The target was a SPRY domain-containing protein from Bacillariaceae, possibly a single domain of it: MGCCCSIGGGNGEDEAATAARETEMAEQTAKKSLVVSAKMSAPTVKILDGGTTLKGHGLALVATALEQDAAYWEWHVSLPARKHVDTVLFGVTTKKDRQFYKEREGKESTEEGESSEEEGTNWMRKVEIQNGDVVGVAVQQSDLPMLQFFHNGEPMYDISINRFRGTVYPAICLPKSAAEELQISAVLLESQFSHMSPAAKFGPIIVARSIV

The starting binder was a 94-residue minibinder: PTIEEVLDLVEEILREQGQPEALEAFREARRAGPAAMKDNRLQSDGSALVLRMEPADGSLRTAFVLPKDRSEGAEAKLHVELADGRRVVLRAPV

Co-folded model of the target and the binder:
Amino acid sequence: MGCCCSIGGGNGEDEAATAARETEMAEQTAKKSLVVSAKMSAPTVKILDGGTTLKGHGLALVATALEQDAAYWEWHVSLPARKHVDTVLFGVTTKKDRQFYKEREGKESTEEGESSEEEGTNWMRKVEIQNGDVVGVAVQQSDLPMLQFFHNGEPMYDISINRFRGTVYPAICLPKSAAEELQISAVLLESQFSHMSPAAKFGPIIVARSIV
Amino acid sequence: PTIEEVLDLVEEILREQGQPEALEAFREARRAGPAAMKDNRLQSDGSALVLRMEPADGSLRTAFVLPKDRSEGAEAKLHVELADGRRVVLRAPV
Repeated sequence: MGCCCSIGGGNGEDEAATAARETEMAEQTAKKSLVVSAKMSAPTVKILDGGTTLKGHGLALVATALEQDAAYWEWHVSLPARKHVDTVLFGVTTKKDRQFYKEREGKESTEEGESSEEEGTNWMRKVEIQNGDVVGVAVQQSDLPMLQFFHNGEPMYDISINRFRGTVYPAICLPKSAAEELQISAVLLESQFSHMSPAAKFGPIIVARSIV
Repeated sequence: PTIEEVLDLVEEILREQGQPEALEAFREARRAGPAAMKDNRLQSDGSALVLRMEPADGSLRTAFVLPKDRSEGAEAKLHVELADGRRVVLRAPV
């Protein structure tokens, strides 16, 4: 005696529950991956507050490569004991140049920035900063690769970078001369941004999902 | 909250904080509906809900951050860019 019952029916709440779980998983992955990488950053960079706050000097990289067409993130500056600093470099860097990490140890960031653009490993710009400042960076990778920089929400058109190549990571190079005074936080979650991105397509950095 | 509740809150903040140009632009965008939007999303980043709204005609761009934790001292943050490029940042208790 066999009875085969067909269980049919659309289930909108099951779809909503599935979407909610997928959203939660994405949020947790982003939190774990959206940090400054201790492995890829110079050993002279100290990383605090669960991976987003930096002290010391040298090159620091966010652990997530930029694999989306457009992205926006911010750097938030703490500099309470000093009037300003104009030697911090902001931009993107490749992971492929292992010599870059060694060459950056102990050097002034300004000199290394110009050399590494010619080598095709870093694309970075100086922004003069004061305590409480926000430096925004927007990247576009499609047919027209471009980096845009923002100081407290105001675009800095004169320092835009119109070329970069390869797989790049959000990066900052901290000067040795301000190492005892400067603290910078990577602000990678959209809810924590102090300013609007330049356009809707420049969203927060997205971590590619890895589902097993 | 529902997306309509979030949109109502944006309008209230704009009204209470004396932003009549932004309020009118926001209401026009809202009346035009989802089909007229280039960006119209309500998403969570784990600590807050983020509304993005931008009509295709470029009349307005809005980013609204509503914290999930509504404890005392919690603030919503509203960013508005008007068609002429002016930007307004507002904070409001929730």

The binder's strands lay against a largely looped stretch of the target, from Leu189 to Ala200, and also reached the target's helical Glu27. All structures and binding changes described here were computed, not measured.

## Round 1: position 79

Substituting histidine 79 to tyrosine greatly impaired predicted binding. On the binder's fourth strand, His79 had packed against the target's His195 and Met196. The variant had no reliable pose, perhaps because the larger ring did not fit there.

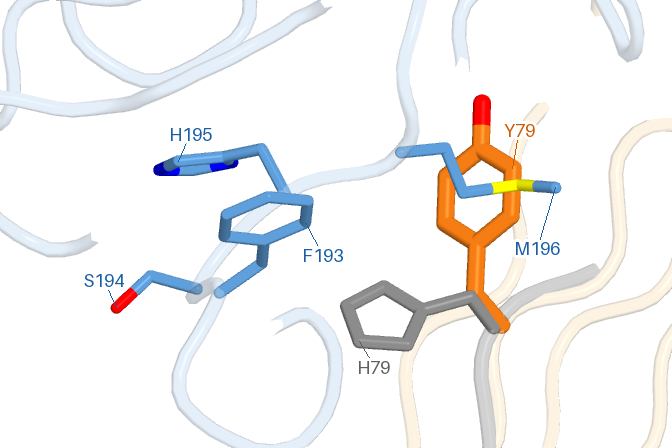
Histidine 79 to tyrosine, overlaid on the earlier pose, with the old side chain gray, the new one orange and target residues Phe193 to Met196 blue. Dashes in these pictures mark polar contacts in a single prediction; the description keeps to bonds found in a majority of the models.

## Round 2: position 36

Applied to the starting design, alanine 36 to arginine favored predicted binding and was carried forward. Neither residue in this binder loop touched the target consistently, so the contacts did not explain the gain.

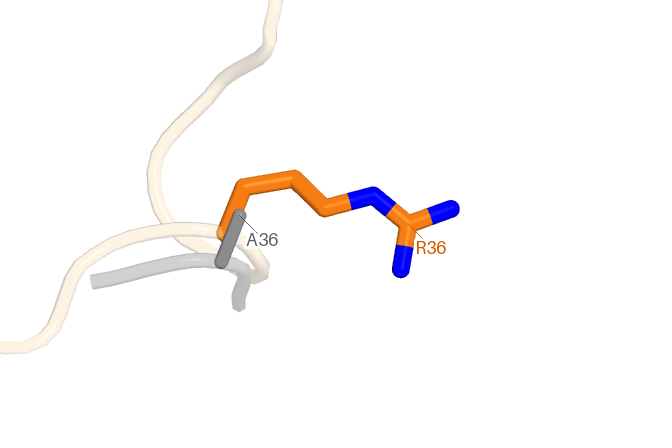
Alanine 36 to arginine, with no target residue close enough to draw.

## Round 3: position 79

With histidine 79 to tyrosine, now alongside Arg36, the binder was predicted to associate far less readily than the best design so far. Packing on the target's His195 and Met196 again gave way to an uncertain pose.

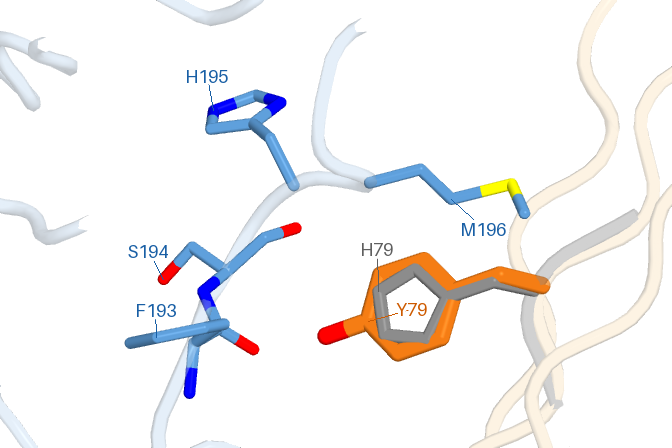
Histidine 79 to tyrosine, overlaid on the earlier pose beside target residues Phe193 to Met196.

## Round 4: positions 44 and 80

The variant combining serine 44 to histidine with valine 80 to serine was greatly impaired in modelled binding. Ser44, on the first strand, had hydrogen-bonded to the target's Glu27, while Val80, on the fourth, only grazed Met196. No dependable pose emerged, and either substitution could have been responsible.

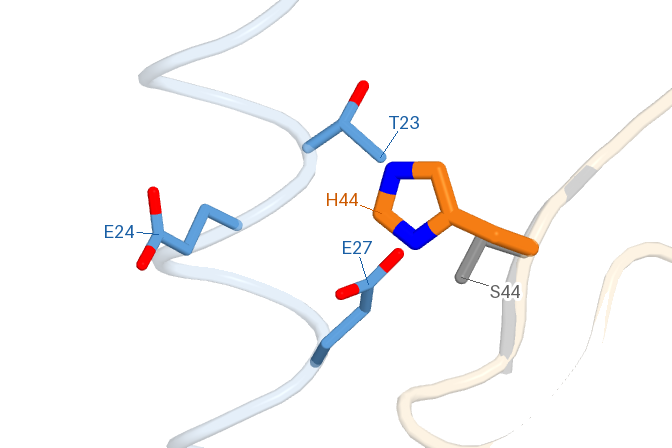
Serine 44 to histidine, overlaid on the earlier pose beside the target's Thr23, Glu24 and Glu27.

## Round 5: position 79

Histidine 79 to lysine strongly disfavored predicted binding. Lysine kept the packing on the target's His195 and Met196 and added hydrogen bonds to the backbone of Phe193 and His195. However, the binder's Arg87 lost its bonds to the backbone of Met196 and Ser197, a loss that may have outweighed the new contacts.

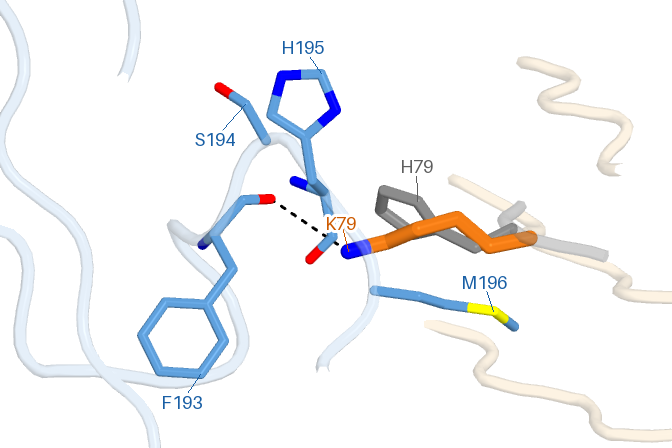
Histidine 79 to lysine beside target residues Phe193 to Met196.

## Round 6: positions 77 and 87

With lysine 77 to leucine and arginine 87 to serine, the binder was expected to associate far less readily. From the fourth and fifth strands, Lys77 had bonded to the target's backbone at Phe193, and Arg87 at Met196 and Ser197. Leucine's side chain cannot donate hydrogen bonds and serine's has little reach, which together might explain why no convincing pose remained.

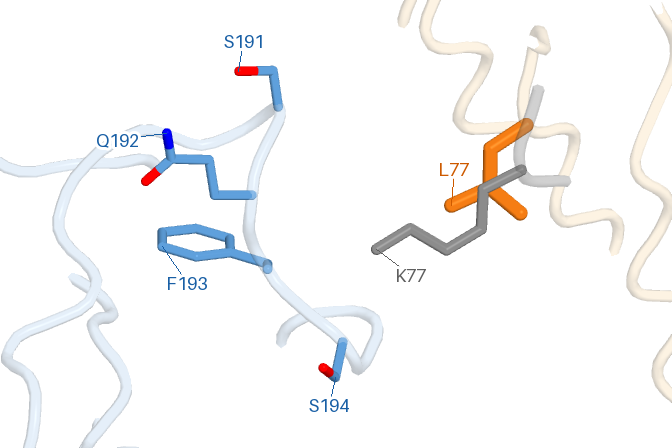
Lysine 77 to leucine beside target residues Ser191 to Ser194.

## Round 7: position 45

Predicted binding was severely impaired by aspartate 45 to phenylalanine. Asp45, on the first strand, had packed on the target's Ser191 and hydrogen-bonded to both its side chain and backbone. The variant could not be placed with confidence, plausibly because a bulky, nonpolar ring cannot replace those bonds.

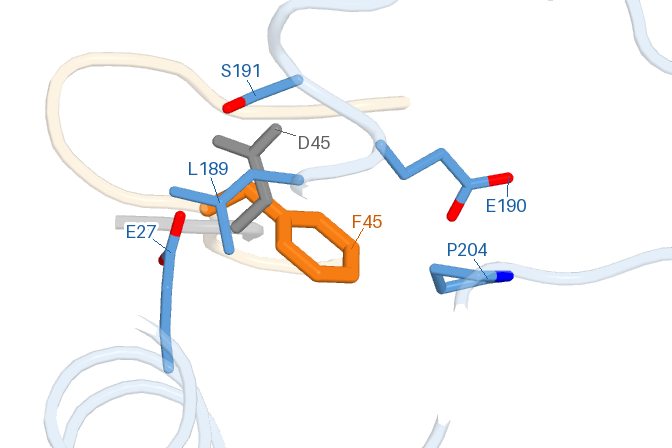
Aspartate 45 to phenylalanine beside the target's Glu27, Leu189, Glu190, Ser191 and Pro204.

## Round 8: position 65

Applied to the best design so far, valine 65 to threonine disfavored computed binding. Both residues packed on the target's Ser191 from the third strand. Threonine resembles valine in shape, so the cost may have come from covering a hydroxyl that gained no hydrogen bond to the target.

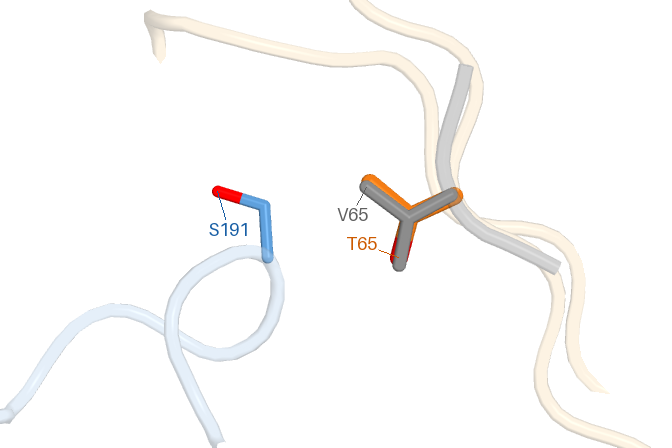
Valine 65 to threonine beside the target's Ser191.

## Round 9: position 54

The glutamate 54 to threonine variant was predicted to associate far more readily and became the best design so far. In this binder loop, glutamate had only brushed the target's Ala200, whereas threonine packed against it. The binder's Arg61 also gained a hydrogen bond to Ser197, and Arg87 gained packing on Met196. A short, uncharged side chain probably suited alanine's methyl group better and let the neighbors settle.

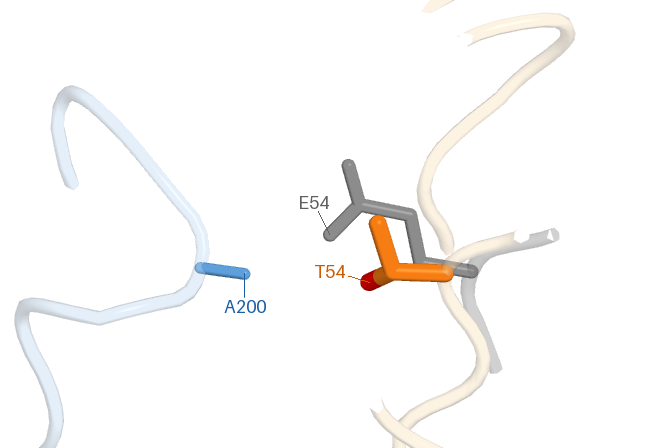
Glutamate 54 to threonine beside the target's Ala200.

## Round 10: positions 68 and 81

Modelled binding was greatly impaired by lysine 68 to leucine with glutamate 81 to tyrosine. Loop residue Lys68, initially salt-bridged to the target's Glu27, by now had no steady contact, nor did leucine. On the fourth strand, Tyr81 packed on Met196 as glutamate had, but the pose shifted.

The binder's Asp39 and Asp45 gained packing on Ala200 and Ser191, respectively, while Arg61 lost its packing on Ala200. Arg87 left Met196 for the target's Gly153 backbone. This rearrangement may have caused the decline, though it could not be assigned to either substitution.

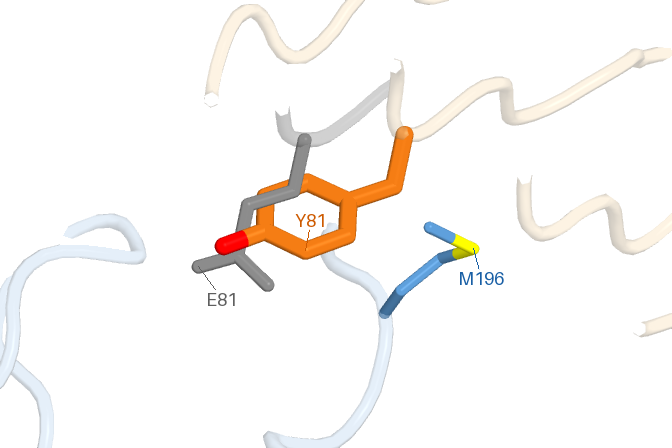
Glutamate 81 to tyrosine beside the target's Met196.

## Round 11: positions 48 and 68

Together, alanine 48 to leucine and lysine 68 to arginine strongly disfavored predicted binding. Ala48, on the second strand, had lightly touched the target's Ser191, and Lys68 had no lasting contact. The variant lacked a reliable pose. Crowding near Ser191 was one possibility, but neither change was tested alone.

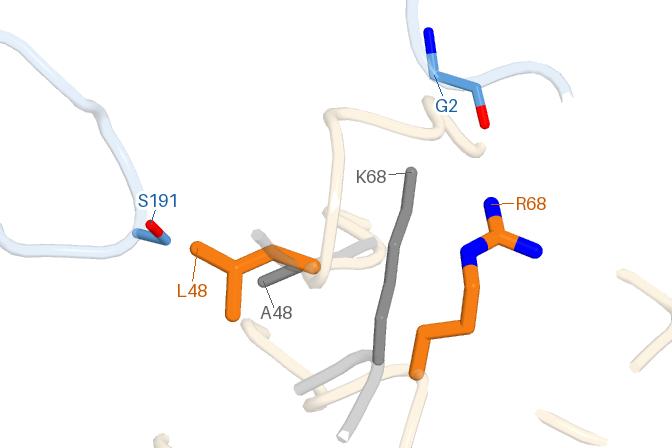
Alanine 48 to leucine and lysine 68 to arginine, overlaid on the earlier pose beside the target's Gly2 and Ser191.

## Round 12: position 79

The histidine 79 to asparagine variant was expected to associate much less readily. Asparagine still packed on the target's Met196 but no longer on His195, and the binder's Arg87 lost its bond to the Met196 backbone. The small amide apparently could not stand in for the ring.

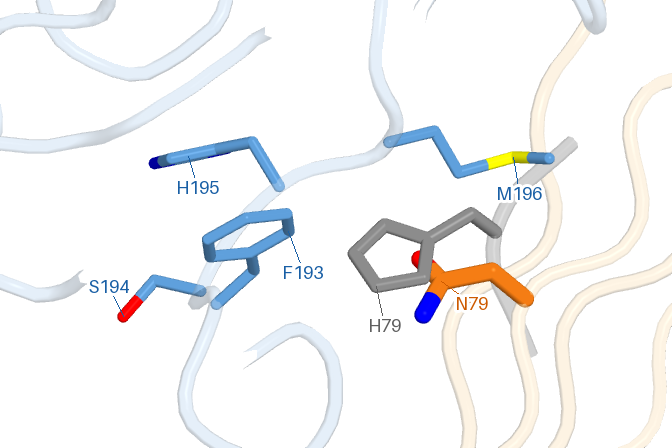
Histidine 79 to asparagine beside target residues Phe193 to Met196.

## Round 13: positions 44 and 81

Computed binding was severely impaired by serine 44 to leucine with glutamate 81 to arginine. Ser44 by then only skimmed the target's Gly2, while Glu81 packed on Met196. No trustworthy pose was found, so the added bulk at 44 and the charge reversal at 81 both remained possible causes.

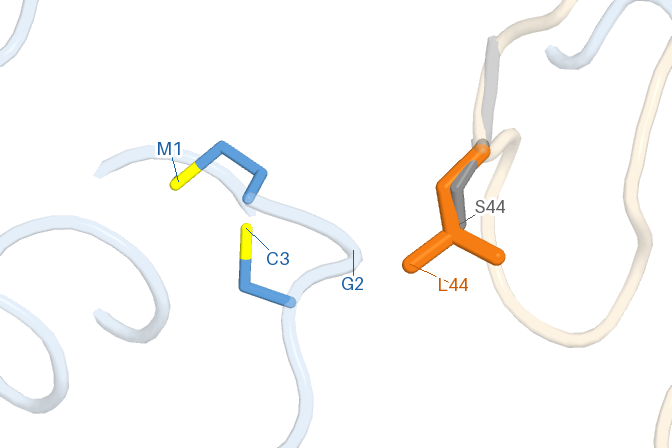
Serine 44 to leucine, overlaid on the earlier pose beside the target's Met1, Gly2 and Cys3.

## Round 14: position 52

Arginine 52 to lysine was roughly neutral for predicted binding and was not kept. On the second strand, lysine preserved the packing and salt bridge with the target's Glu190 but lost the hydrogen bond to the Ala200 backbone. The positive charge seemed to matter more than that bond.

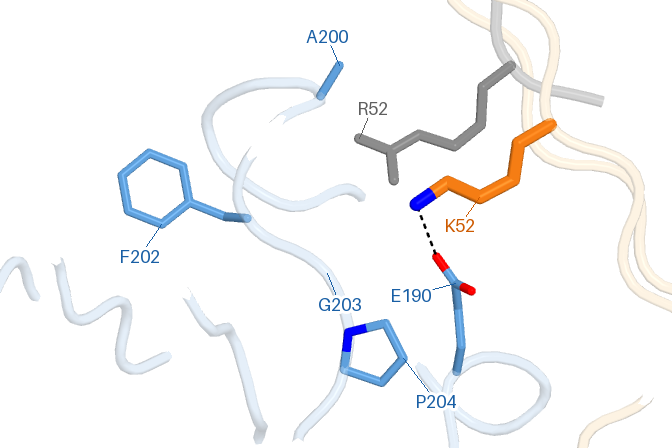
Arginine 52 to lysine beside the target's Glu190, Ala200 and Phe202 to Pro204.

## Round 15: position 79

With histidine 79 to glutamate, the binder was predicted to associate far less readily. No reliable pose replaced the packing on the target's His195 and Met196. Since both charges had now fared poorly here, histidine's shape seemed a likelier requirement than any particular charge.

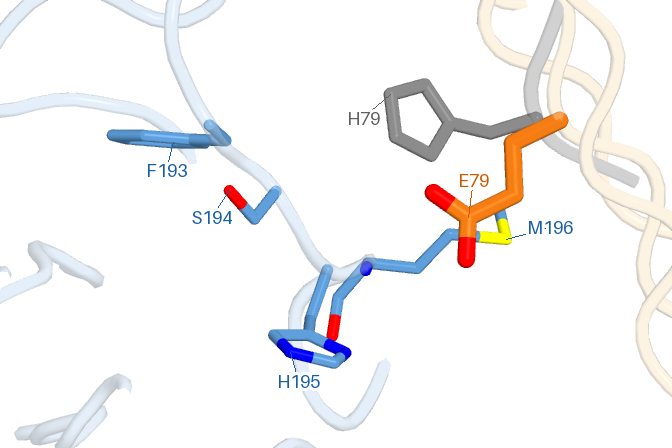
Histidine 79 to glutamate, overlaid on the earlier pose beside target residues Phe193 to Met196.

## Round 16: positions 43 and 44

Predicted binding was improved by glutamine 43 to arginine with serine 44 to proline, and both were carried forward. On the first strand, Gln43 had made no steady contact, whereas Arg43 formed a salt bridge with the target's Glu190. Pro44 packed on Thr23, where serine had only grazed Gly2. The binder's Asp45 also gained packing on Ser191 and backbone-mediated hydrogen bonds with Glu190 and Ser191. Charge pairing and proline's rigidity might each have helped, but their effects were not separated.

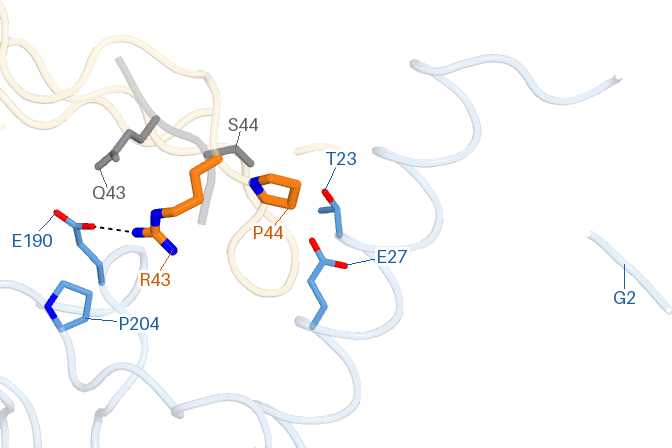
Glutamine 43 to arginine and serine 44 to proline beside the target's Gly2, Thr23, Glu27, Glu190 and Pro204.

## Round 17: position 79

Applied to the best design so far, histidine 79 to leucine strongly disfavored modelled binding and left no credible pose. Hydrophobic bulk alone seemed unable to reproduce the fit of histidine's flat, polar ring against the target's His195 and Met196.

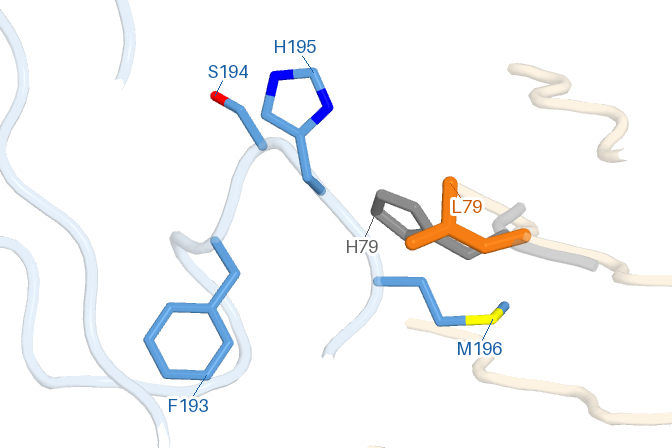
Histidine 79 to leucine beside target residues Phe193 to Met196.

## Round 18: position 59

The serine 59 to alanine variant was predicted to associate less readily. Neither residue in this binder loop contacted the target steadily, and the binder's Arg52 even gained packing on Glu190, so the contacts left the decline unexplained.

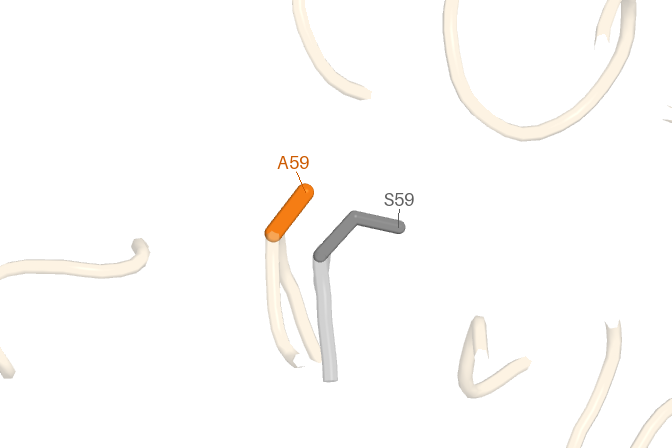
Serine 59 to alanine, with no target residue close enough to draw.

## The final design and its site

The best design overall came from round 16 and carried Arg36, Arg43, Pro44 and Thr54: PTIEEVLDLVEEILREQGQPEALEAFREARRAGPARMKDNRLRPDGSALVLRMTPADGSLRTAFVLPKDRSEGAEAKLHVELADGRRVVLRAPV

Its interface was modelled with confidence, and its predicted binding was far better than the starting design's.

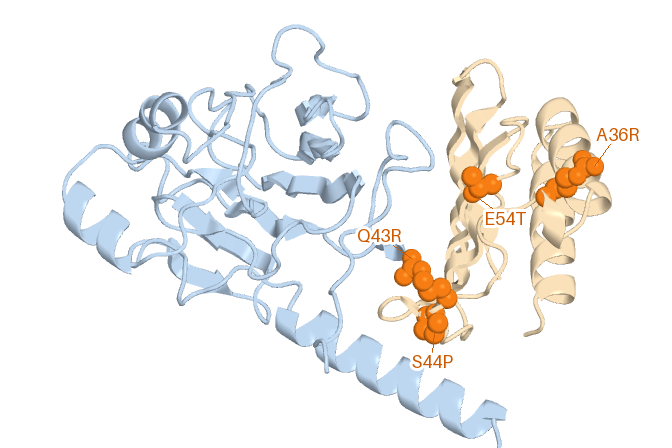
The final complex, with the target pale blue, the binder pale orange and side chains that differ from the start shown as orange spheres.

Around the target's Glu190 and Ser191, the predictions favored positive charge, small hydrogen-bonding groups and compact nonpolar packing. The binder's Arg43 and Arg52 paired with Glu190, and lysine served about as well at 52. Asp45 bonded to Ser191, with Val50 and Val65 packed against it, while Pro44 rested on nearby Thr23.

Along the target's loop from Phe193 to Ala200, the favored design reached the backbone with long hydrogen-bond donors at binder positions 61, 77 and 87. It packed His79 against His195 and Met196, and Glu81 against Met196. At 54, near Ala200, threonine was much preferred to glutamate.

The predictions argued against every tested replacement of His79, an aromatic ring at 45, a hydroxyl at 65 and alanine at 59. They also suggested avoiding changes that pull the binder's Arg87 away from the target's Met196 backbone, even when new contacts form elsewhere.